# Editing a nanobody against a YbhB/YbcL family protein

The surface this nanobody covers is made of strands and neighboring loops, where hydrophobic patches lie among polar and charged side chains. It belongs to a bacterial YbhB/YbcL family Raf kinase inhibitor-like protein, the target. All structures and binding effects here are inferred by computation, not observed in experiments.

Target sequence: MTEVLDFQSVPVNLGLAGDKPFAKPDEAECWRKDTVRFQSVDPFTVDFKNESPFATDPIEGAKTNGLYEAVVTVRPDAPDDDHHYPYTLTVGGHTVDPEIVVKKDPTQNGN

Starting nanobody: DVQLVESGGGLVQPGGSLRLSCAASESFFRFFLYAWYRQGPGEQRELVAVIMFDIYKYYADSVKGRFTISRDNAKNMVYLLMSNLRPEDTAVYYCNRDVDDPWGQGTQVTVSS

Structure prediction before any mutation:
């Protein structure tokens, strides 16, 4: 945590529109070592279909100040060739399949 | 640290209206949810309303139909329009976007005859 050299924070907002779960953005782009912040007003689970770009899988929202969130960091060795990591989002018993996309850091320094 | 500055509170009679404002910096505005919380005397801080981007809005049951959250992307502002106010709405109101951010001083709303 304190050793992170890149402070980019990528929010992913999760919820229900009626009975339809959503992730916004539904294709979240990030770099290695970015912090990804999943936030919702509802309990949620993020369960990666194949491999996870994070050290944690599945990811469950923890209640903090009335919201549910999970803060995770993209692994420094995650494939970053516009690599797509689809996951199943579960909110209120409903599911949708968004994704995380790990892109190559344009500076290409300090992997 | 990001500074979120609350304003617009005041003393109002039951049935009255107030609009609270939350000023946010440009660097954080477009990507985060924003939430209004309130804390009444001797109570824990509670979630009141949430806006995700400019489309998705959520309200606590106690304020649904009376409060409206909105945002103005051009001004980097988040608003809480409070209508038909009741004495139990008396609280310090805070806006926040991230549990890691420090809470501001809030803005006091007092509903009293």
């Amino acid at each position: 945590m304190t050793e992170v050299l890149d402070f980019q924070s990528v929010p992913v907002n999760l919820g229900l529109a009626g009975d339809k779960p959503f992730a916004k953005p539904d294709e979240a782009e990030c770099w290695r070592k970015d912090t990804v912040r999943f936030q919702s007003v509802d309990p949620f689970t993020v369960d990666f279909k194949n491999e996870s770009p994070f050290a944690t899988d599945p990811i469950e929202g923890a209640k903090t100040n009335g919201l549910y969130e999970a803060v995770v960091t993209v692994r420094p060795d995650a494939p970053d060739d516009d690599h797509h990591y689809p996951y199943t989002l579960t909110v209120g018993g409903h599911t949708v399949d968004p994704e995380i996309v790990v892109k190559k850091d344009p500076t290409q320094n300090g992997n | 640290d990001v500074q979120l500055v609350e304003s617009g509170g005041g003393l109002v009679q039951p049935g009255g209206s107030l609009r609270l404002s939350c000023a946010a910096s440009e660097s954080f505005f477009r990507f985060f949810l924003y939430a209004w919380y309130r804390q009444g005397p001797g109570e824990q801080r509670e979630l009141v309303a949430v806006i995700m981007f400019d489309i998705y809005k959520y309200y606590a049951d106690s304020v649904k139909g009376r409060f409206t959250i909105s945002r103005d992307n051009a001004k980097n502002m988040v608003y809480l329009l409070m209508s038909n106010l009741r004495p139990e709405d008396t609280a310090v109101y805070y806006c926040n976007r991230d549990v890691d951010d420090p809470w501001g001083q809030g803005t006091q709303v007092t509903v009293s005859s």

Residues are numbered sequentially along each chain, not by an antibody scheme. Each round makes one edit to the baseline, the best binder so far.

## Round 1: L to F at position 33

The binder's L33, in the CDR1 loop, rests against the target's Q39 and L67. Is the phenylalanine variant predicted to bind worse?

Result: Yes, far worse. The variant cannot be placed reliably on the target, so its contacts are unknown. The rigid ring may be too bulky for the space leucine fills. The baseline keeps L33.

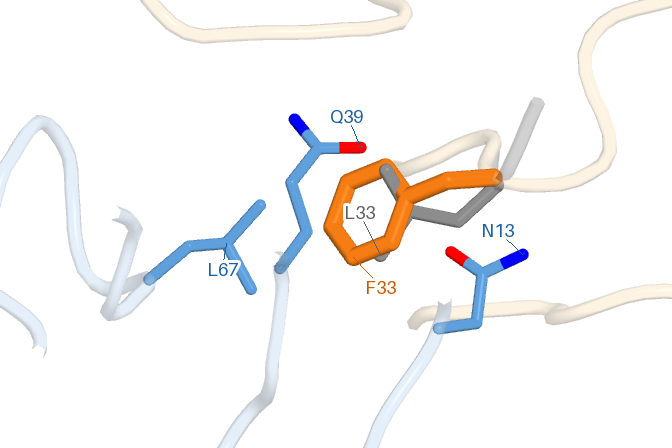
L to F at position 33, laid onto the earlier design's pose near target N13, Q39 and L67, with the old side chain gray, the new one orange and target residues blue. Here and below, any dashes link polar atoms that lie close in one sampled model; some don't hold up in repeat predictions, and the text doesn't count them.

## Round 2: F to V at position 53

In CDR2, the binder's F53 lies against the target's N13 and K24. How should the valine variant rank against the baseline in predicted binding?

Result: About level. V53 only grazes those residues, and the binder's D100 now sits near the like-charged target E69. The phenyl ring's contacts apparently contribute little. The edit is not kept.

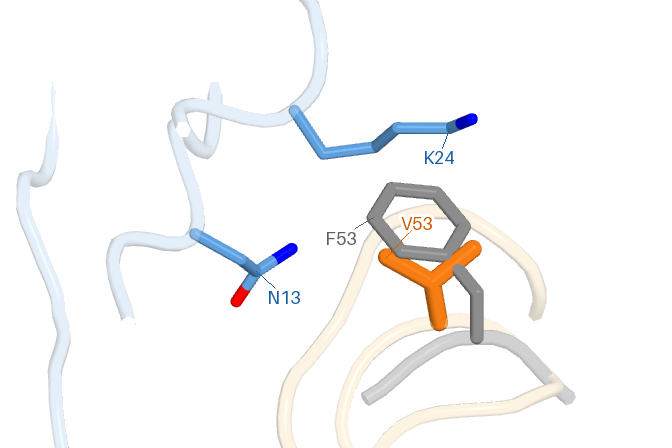
F to V at position 53, with target N13 and K24.

## Round 3: F to V at position 31

The binder's F31, in CDR1, only brushes the target's P11 and N13. What is the expected binding outcome with valine here?

Result: Likely impaired. V31 makes faint contact with P11 alone, and the binder's L33 loses its packing against target Q39. A short, branched side chain may support the loop less well. F31 stays.

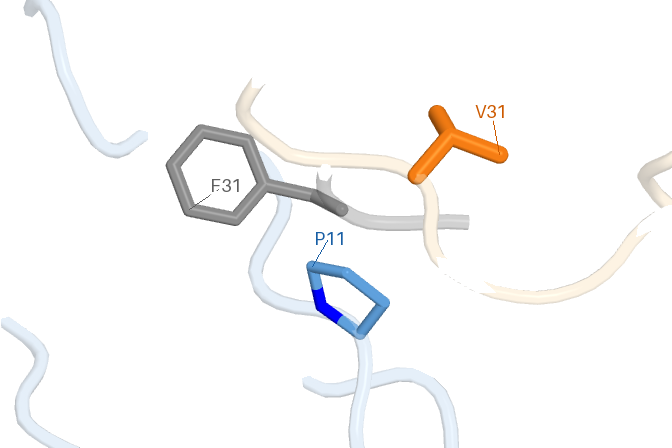
F to V at position 31, with target P11.

## Round 4: D to Q at position 100

In CDR3, the binder's D100 forms a salt bridge with the target's R37. How does neutral glutamine look for predicted binding?

Result: Unremarkable, with binding about unchanged. Q100 gives up the bridge and lightly touches target R37 and V71. The charge pair seems dispensable, perhaps because water competes for both partners. The baseline is unchanged.

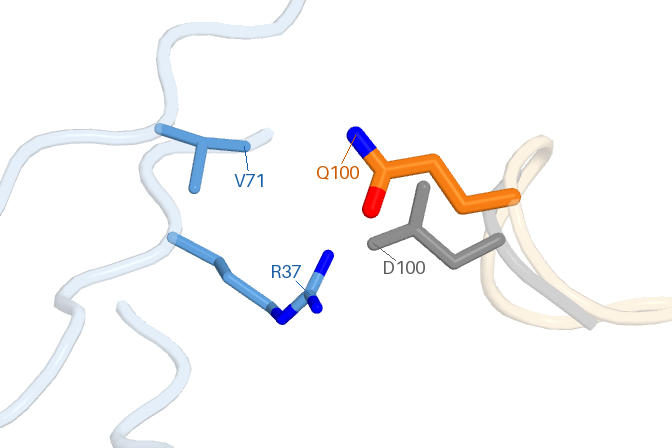
D to Q at position 100, with target R37 and V71.

## Round 5: D to W at position 100

The same D100, paired with the target's R37, now becomes a large aromatic residue. Is predicted binding lost?

Result: No, it is preserved. W100 hydrogen-bonds to target E69 and leans on V71. These contacts may simply replace what is given up, and with glutamine also tolerated, the position looks permissive. D100 stays.

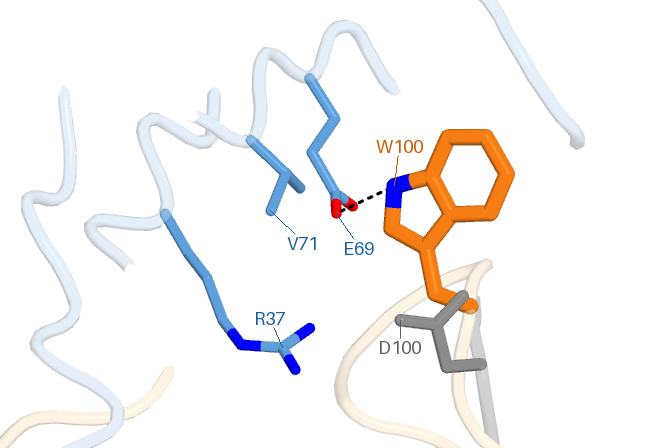
D to W at position 100, with target R37, E69 and V71.

## Round 6: D to W at position 98

The binder's D98, in CDR3, packs against the target's R37 and forms a salt bridge with it, but also lies near the negative E69. What happens to predicted affinity with tryptophan?

Result: It holds steady. W98 lies against target R37 and Q39, while the binder's M52 loses contact with target S40. Relief from repulsion and the added packing may offset the lost interactions. The edit is not kept.

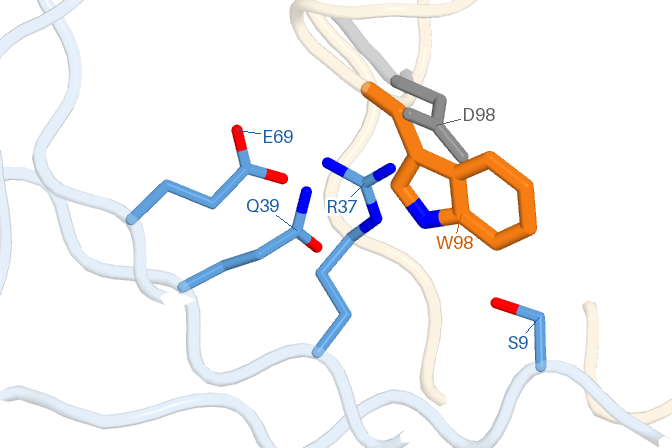
D to W at position 98, with target S9, R37, Q39 and E69.

## Round 7: D to G at position 98

Glycine removes the binder's D98 side chain, which sits between attraction to target R37 and repulsion from target E69. Is this variant predicted to bind worse?

Result: No, far better. G98 itself only skims target R37, Q39 and E69, but its neighbors gain backbone hydrogen bonds: binder R97 to target R37, and binder V99 to target E69. This comes despite bringing the two arginines close.

Tryptophan also removes the charge without a gain, so glycine's small size and flexibility probably matter, letting CDR3 settle against the target's strands. G98 enters the baseline.

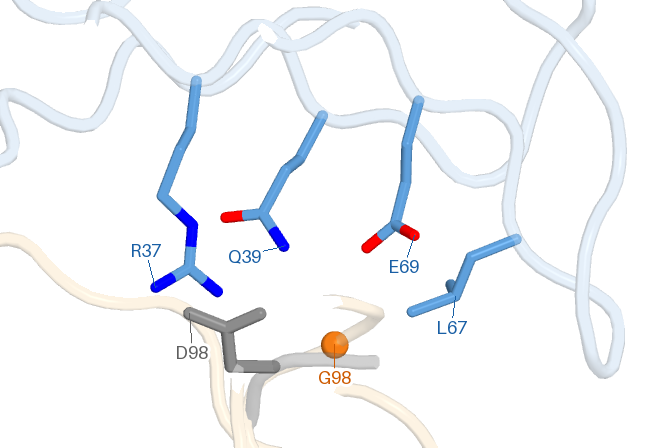
D to G at position 98, with target R37, Q39, L67 and E69.

## Round 8: L to I at position 33

In the new baseline, the binder's L33 contacts the target's Q39. Isoleucine is the same size but branches nearer the backbone. How should it rank in predicted binding?

Result: Far below the baseline. I33 still meets Q39, and the binder's V50 gains contact with target L67, so the contacts do not explain the drop. Together with the phenylalanine result, it suggests a need for leucine's particular shape. L33 stays.

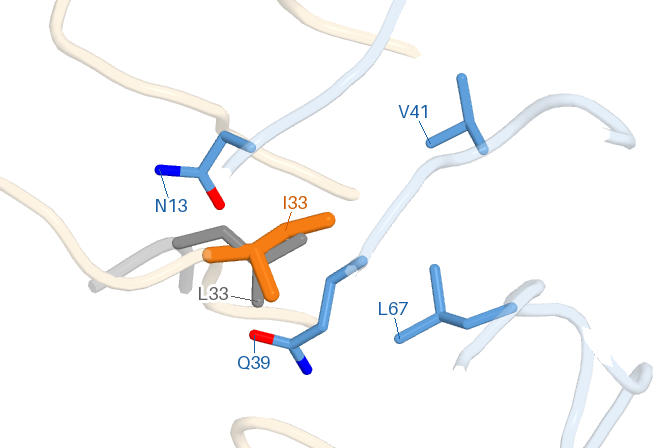
L to I at position 33, with target N13, Q39, V41 and L67.

## Round 9: F to M at position 31

Methionine offers a long, flexible replacement for the binder's F31, which lightly touches target P11 and N13. What binding outcome is expected?

Result: Likely comparable to the baseline. M31 nestles against P11. Since valine fares worse, reach may matter more here than aromatic character. The edit is not carried forward.

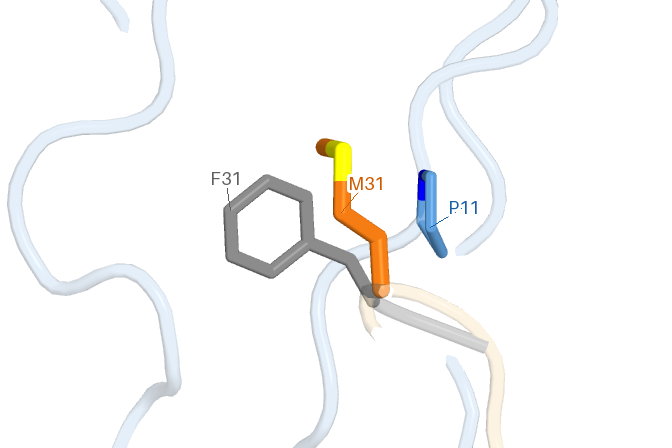
F to M at position 31, with target P11.

## Round 10: V to L at position 99

The binder's V99, in CDR3, sits against the target's E69 and hydrogen-bonds to it through the backbone. How does leucine look for predicted binding?

Result: Essentially unchanged. L99 keeps that bond and contacts target R37, Q39, E69 and V71. The backbone interaction, available to either residue, may count for more than the broader packing. V99 stays.

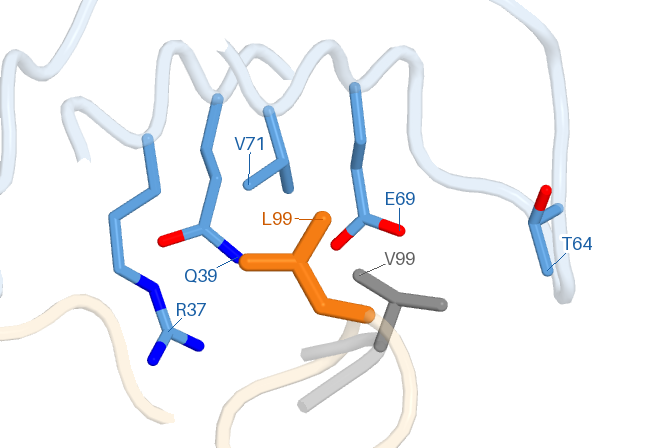
V to L at position 99, with target R37, Q39, T64, E69 and V71.

## Round 11: R to E at position 30

The binder's R30, in CDR1, has no lasting contact with the target. Is predicted binding lost when its charge is reversed?

Result: No, it is gained. E30 has no lasting contact either, so direct interactions do not explain the improvement. An effect on loop shape or longer-range electrostatics is possible but unproven. E30 joins G98 in the baseline.

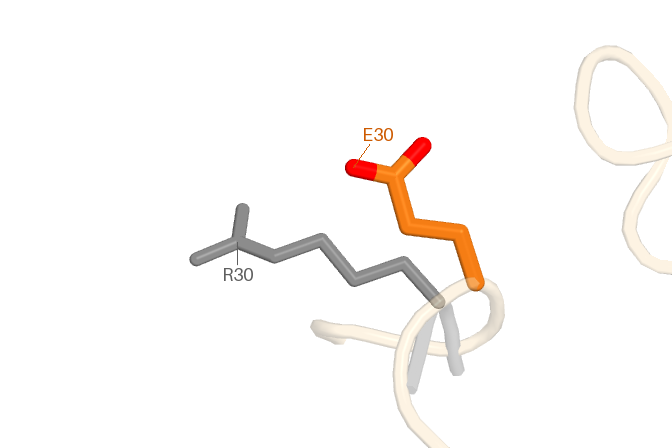
R to E at position 30, with no target residue close enough to be drawn.

## Round 12: Y to N at position 58

The binder's Y58, in CDR2, rests on the target's V41. What happens to predicted affinity with the smaller, polar asparagine?

Result: It falls. N58 still reaches V41, but the surrounding contacts shift. Binder M52 loses target F22 and S40, and binder Y56 trades target V41 for A17, while binder L33 and V50 pick up target L67. The tyrosine ring probably suits the hydrophobic valine better and helps seat CDR2. Y58 stays.

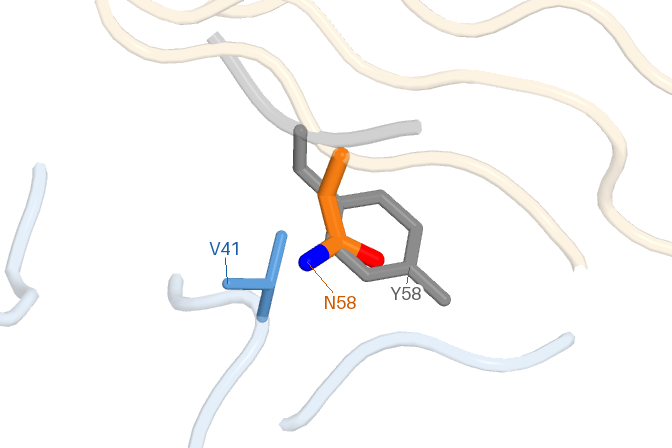
Y to N at position 58, with target V41.

## Round 13: L to F at position 33

This edit returns in a baseline carrying E30 and G98, where the binder's L33 touches target Q39. Is the variant predicted to bind worse?

Result: Yes, far worse. F33 contacts target N13, Q39 and L67, and binder L47 gains L67. However, target R37 loses both its packing with binder F32 and its backbone hydrogen bond with binder R97. The ring may prop the binder away from that strand, so its extra contacts come at a cost. L33 stays.

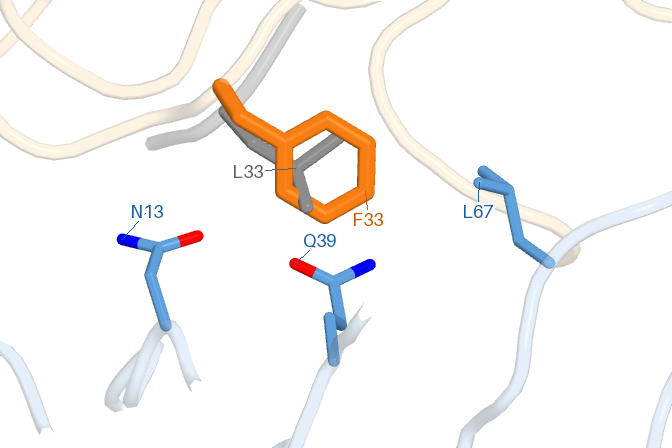
L to F at position 33, with target N13, Q39 and L67.

## Round 14: F to Y at position 28

The binder's F28, in CDR1, lies against the target's F7. How should tyrosine, which adds a hydroxyl, rank in predicted binding?

Result: Level with the baseline. Y28 makes no persistent target contact, which suggests that this aromatic pairing contributes little. The edit is not kept.

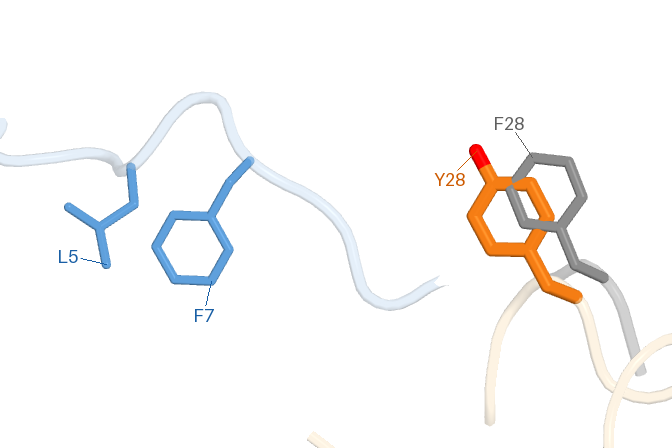
F to Y at position 28, with target L5 and F7.

## Round 15: R to S at position 97

The binder's R97, in CDR3, makes backbone hydrogen bonds to target R37 and Q39, while its positive charge lies near that of R37. What binding outcome is expected with serine?

Result: Likely impaired, by a wide margin. S97 keeps the bond to Q39 but loses the one to R37. Binder M52 also loses target S40, though binder L33 gains target L67. The arginine side chain may hold CDR3 in a shape that outweighs any repulsion. R97 stays.

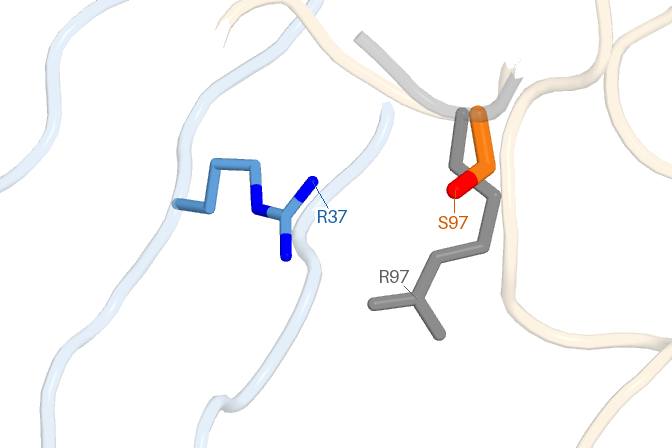
R to S at position 97, with target R37.

## Round 16: F to W at position 53

Tryptophan enlarges the ring of the binder's F53, which lies against target N13 and K24. How does it look for predicted binding?

Result: Promising, as binding improves. W53 keeps the packing against K24 and hydrogen-bonds to N13, which binder L33 now also touches. Valine and phenylalanine rank alike here, so the gain plausibly comes from the indole's ability to donate a hydrogen bond, more than from bulk. W53 enters the baseline.

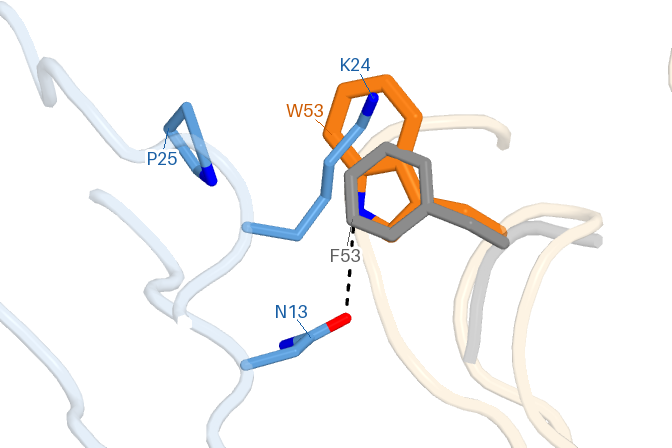
F to W at position 53, with target N13, K24 and P25.

## Round 17: D to L at position 101

In this baseline, the binder's D101, in CDR3, forms a salt bridge with the target's R37. Is predicted binding lost with leucine?

Result: Yes, it declines. L101 has no stable target contact. Binder D100 takes over the bridge and binder V99 gains target T64, but R37 loses its packing with binder F32 and its backbone bond with binder R97. D101 probably helps position R37 for those interactions, and it is retained.

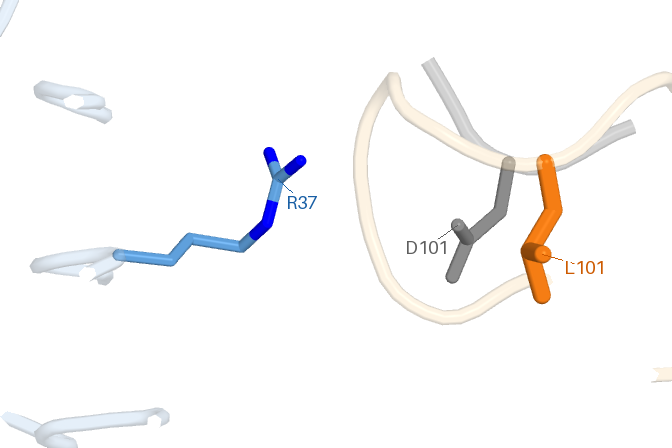
D to L at position 101, with target R37.

## Round 18: Y to F at position 56

The binder's Y56, in CDR2, sits against the target's F22 and V41. What happens to predicted affinity when its hydroxyl is removed?

Result: It stays about the same. F56 keeps both partners, suggesting that the ring does the work on this hydrophobic patch. The baseline keeps Y56.

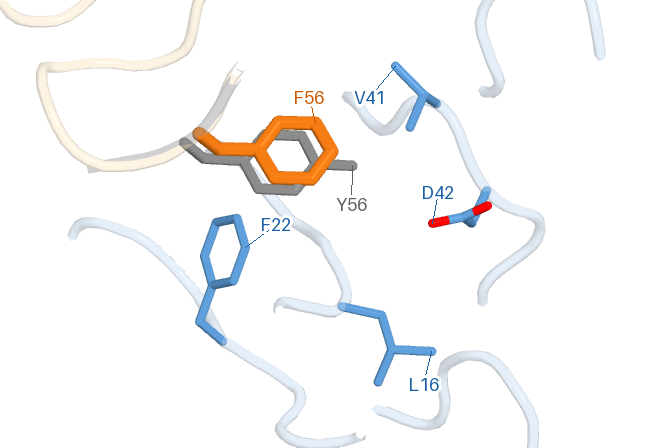
Y to F at position 56, with target L16, F22, V41 and D42.

## The best design and what the target favors

The best design comes from round 16 and carries three edits: D to G at position 98, R to E at position 30 and F to W at position 53. It is predicted to bind far better than the starting nanobody, with a confidently modelled interface.

Final nanobody: DVQLVESGGGLVQPGGSLRLSCAASESFFEFFLYAWYRQGPGEQRELVAVIMWDIYKYYADSVKGRFTISRDNAKNMVYLLMSNLRPEDTAVYYCNRGVDDPWGQGTQVTVSS

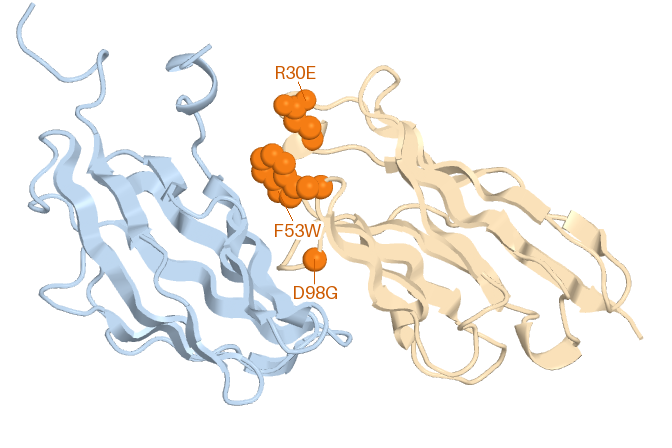
The whole final complex, with the target pale blue, the binder pale orange and the side chains that differ from the start shown as orange spheres.

Along the target's R37, Q39 and E69, the predictions favor a close-fitting CDR3 backbone. That means glycine at binder position 98, arginine at 97 and aspartate at 101 to pair with R37. Position 99 accepts valine or leucine, and position 100 tolerates very different residues, at least in the starting design.

Over the target's F22 and V41, the predictions favor aromatic rings at binder positions 56 and 58, beside the untested V50 and M52. Tryptophan at 53 suits target N13 and K24 by combining a hydrogen bond with packing. The framework's Y37 and L47, also untested, cover target N65 and G66.

In CDR1, the predictions favor leucine at 33 against target Q39, a long hydrophobic side chain at 31 and, for unclear reasons, glutamate at 30. They argue against phenylalanine or isoleucine at 33, valine at 31, asparagine at 58, serine at 97 and leucine at 101. Above all, they discourage adding side-chain contacts at the expense of the backbone hydrogen bonding to the target's R37.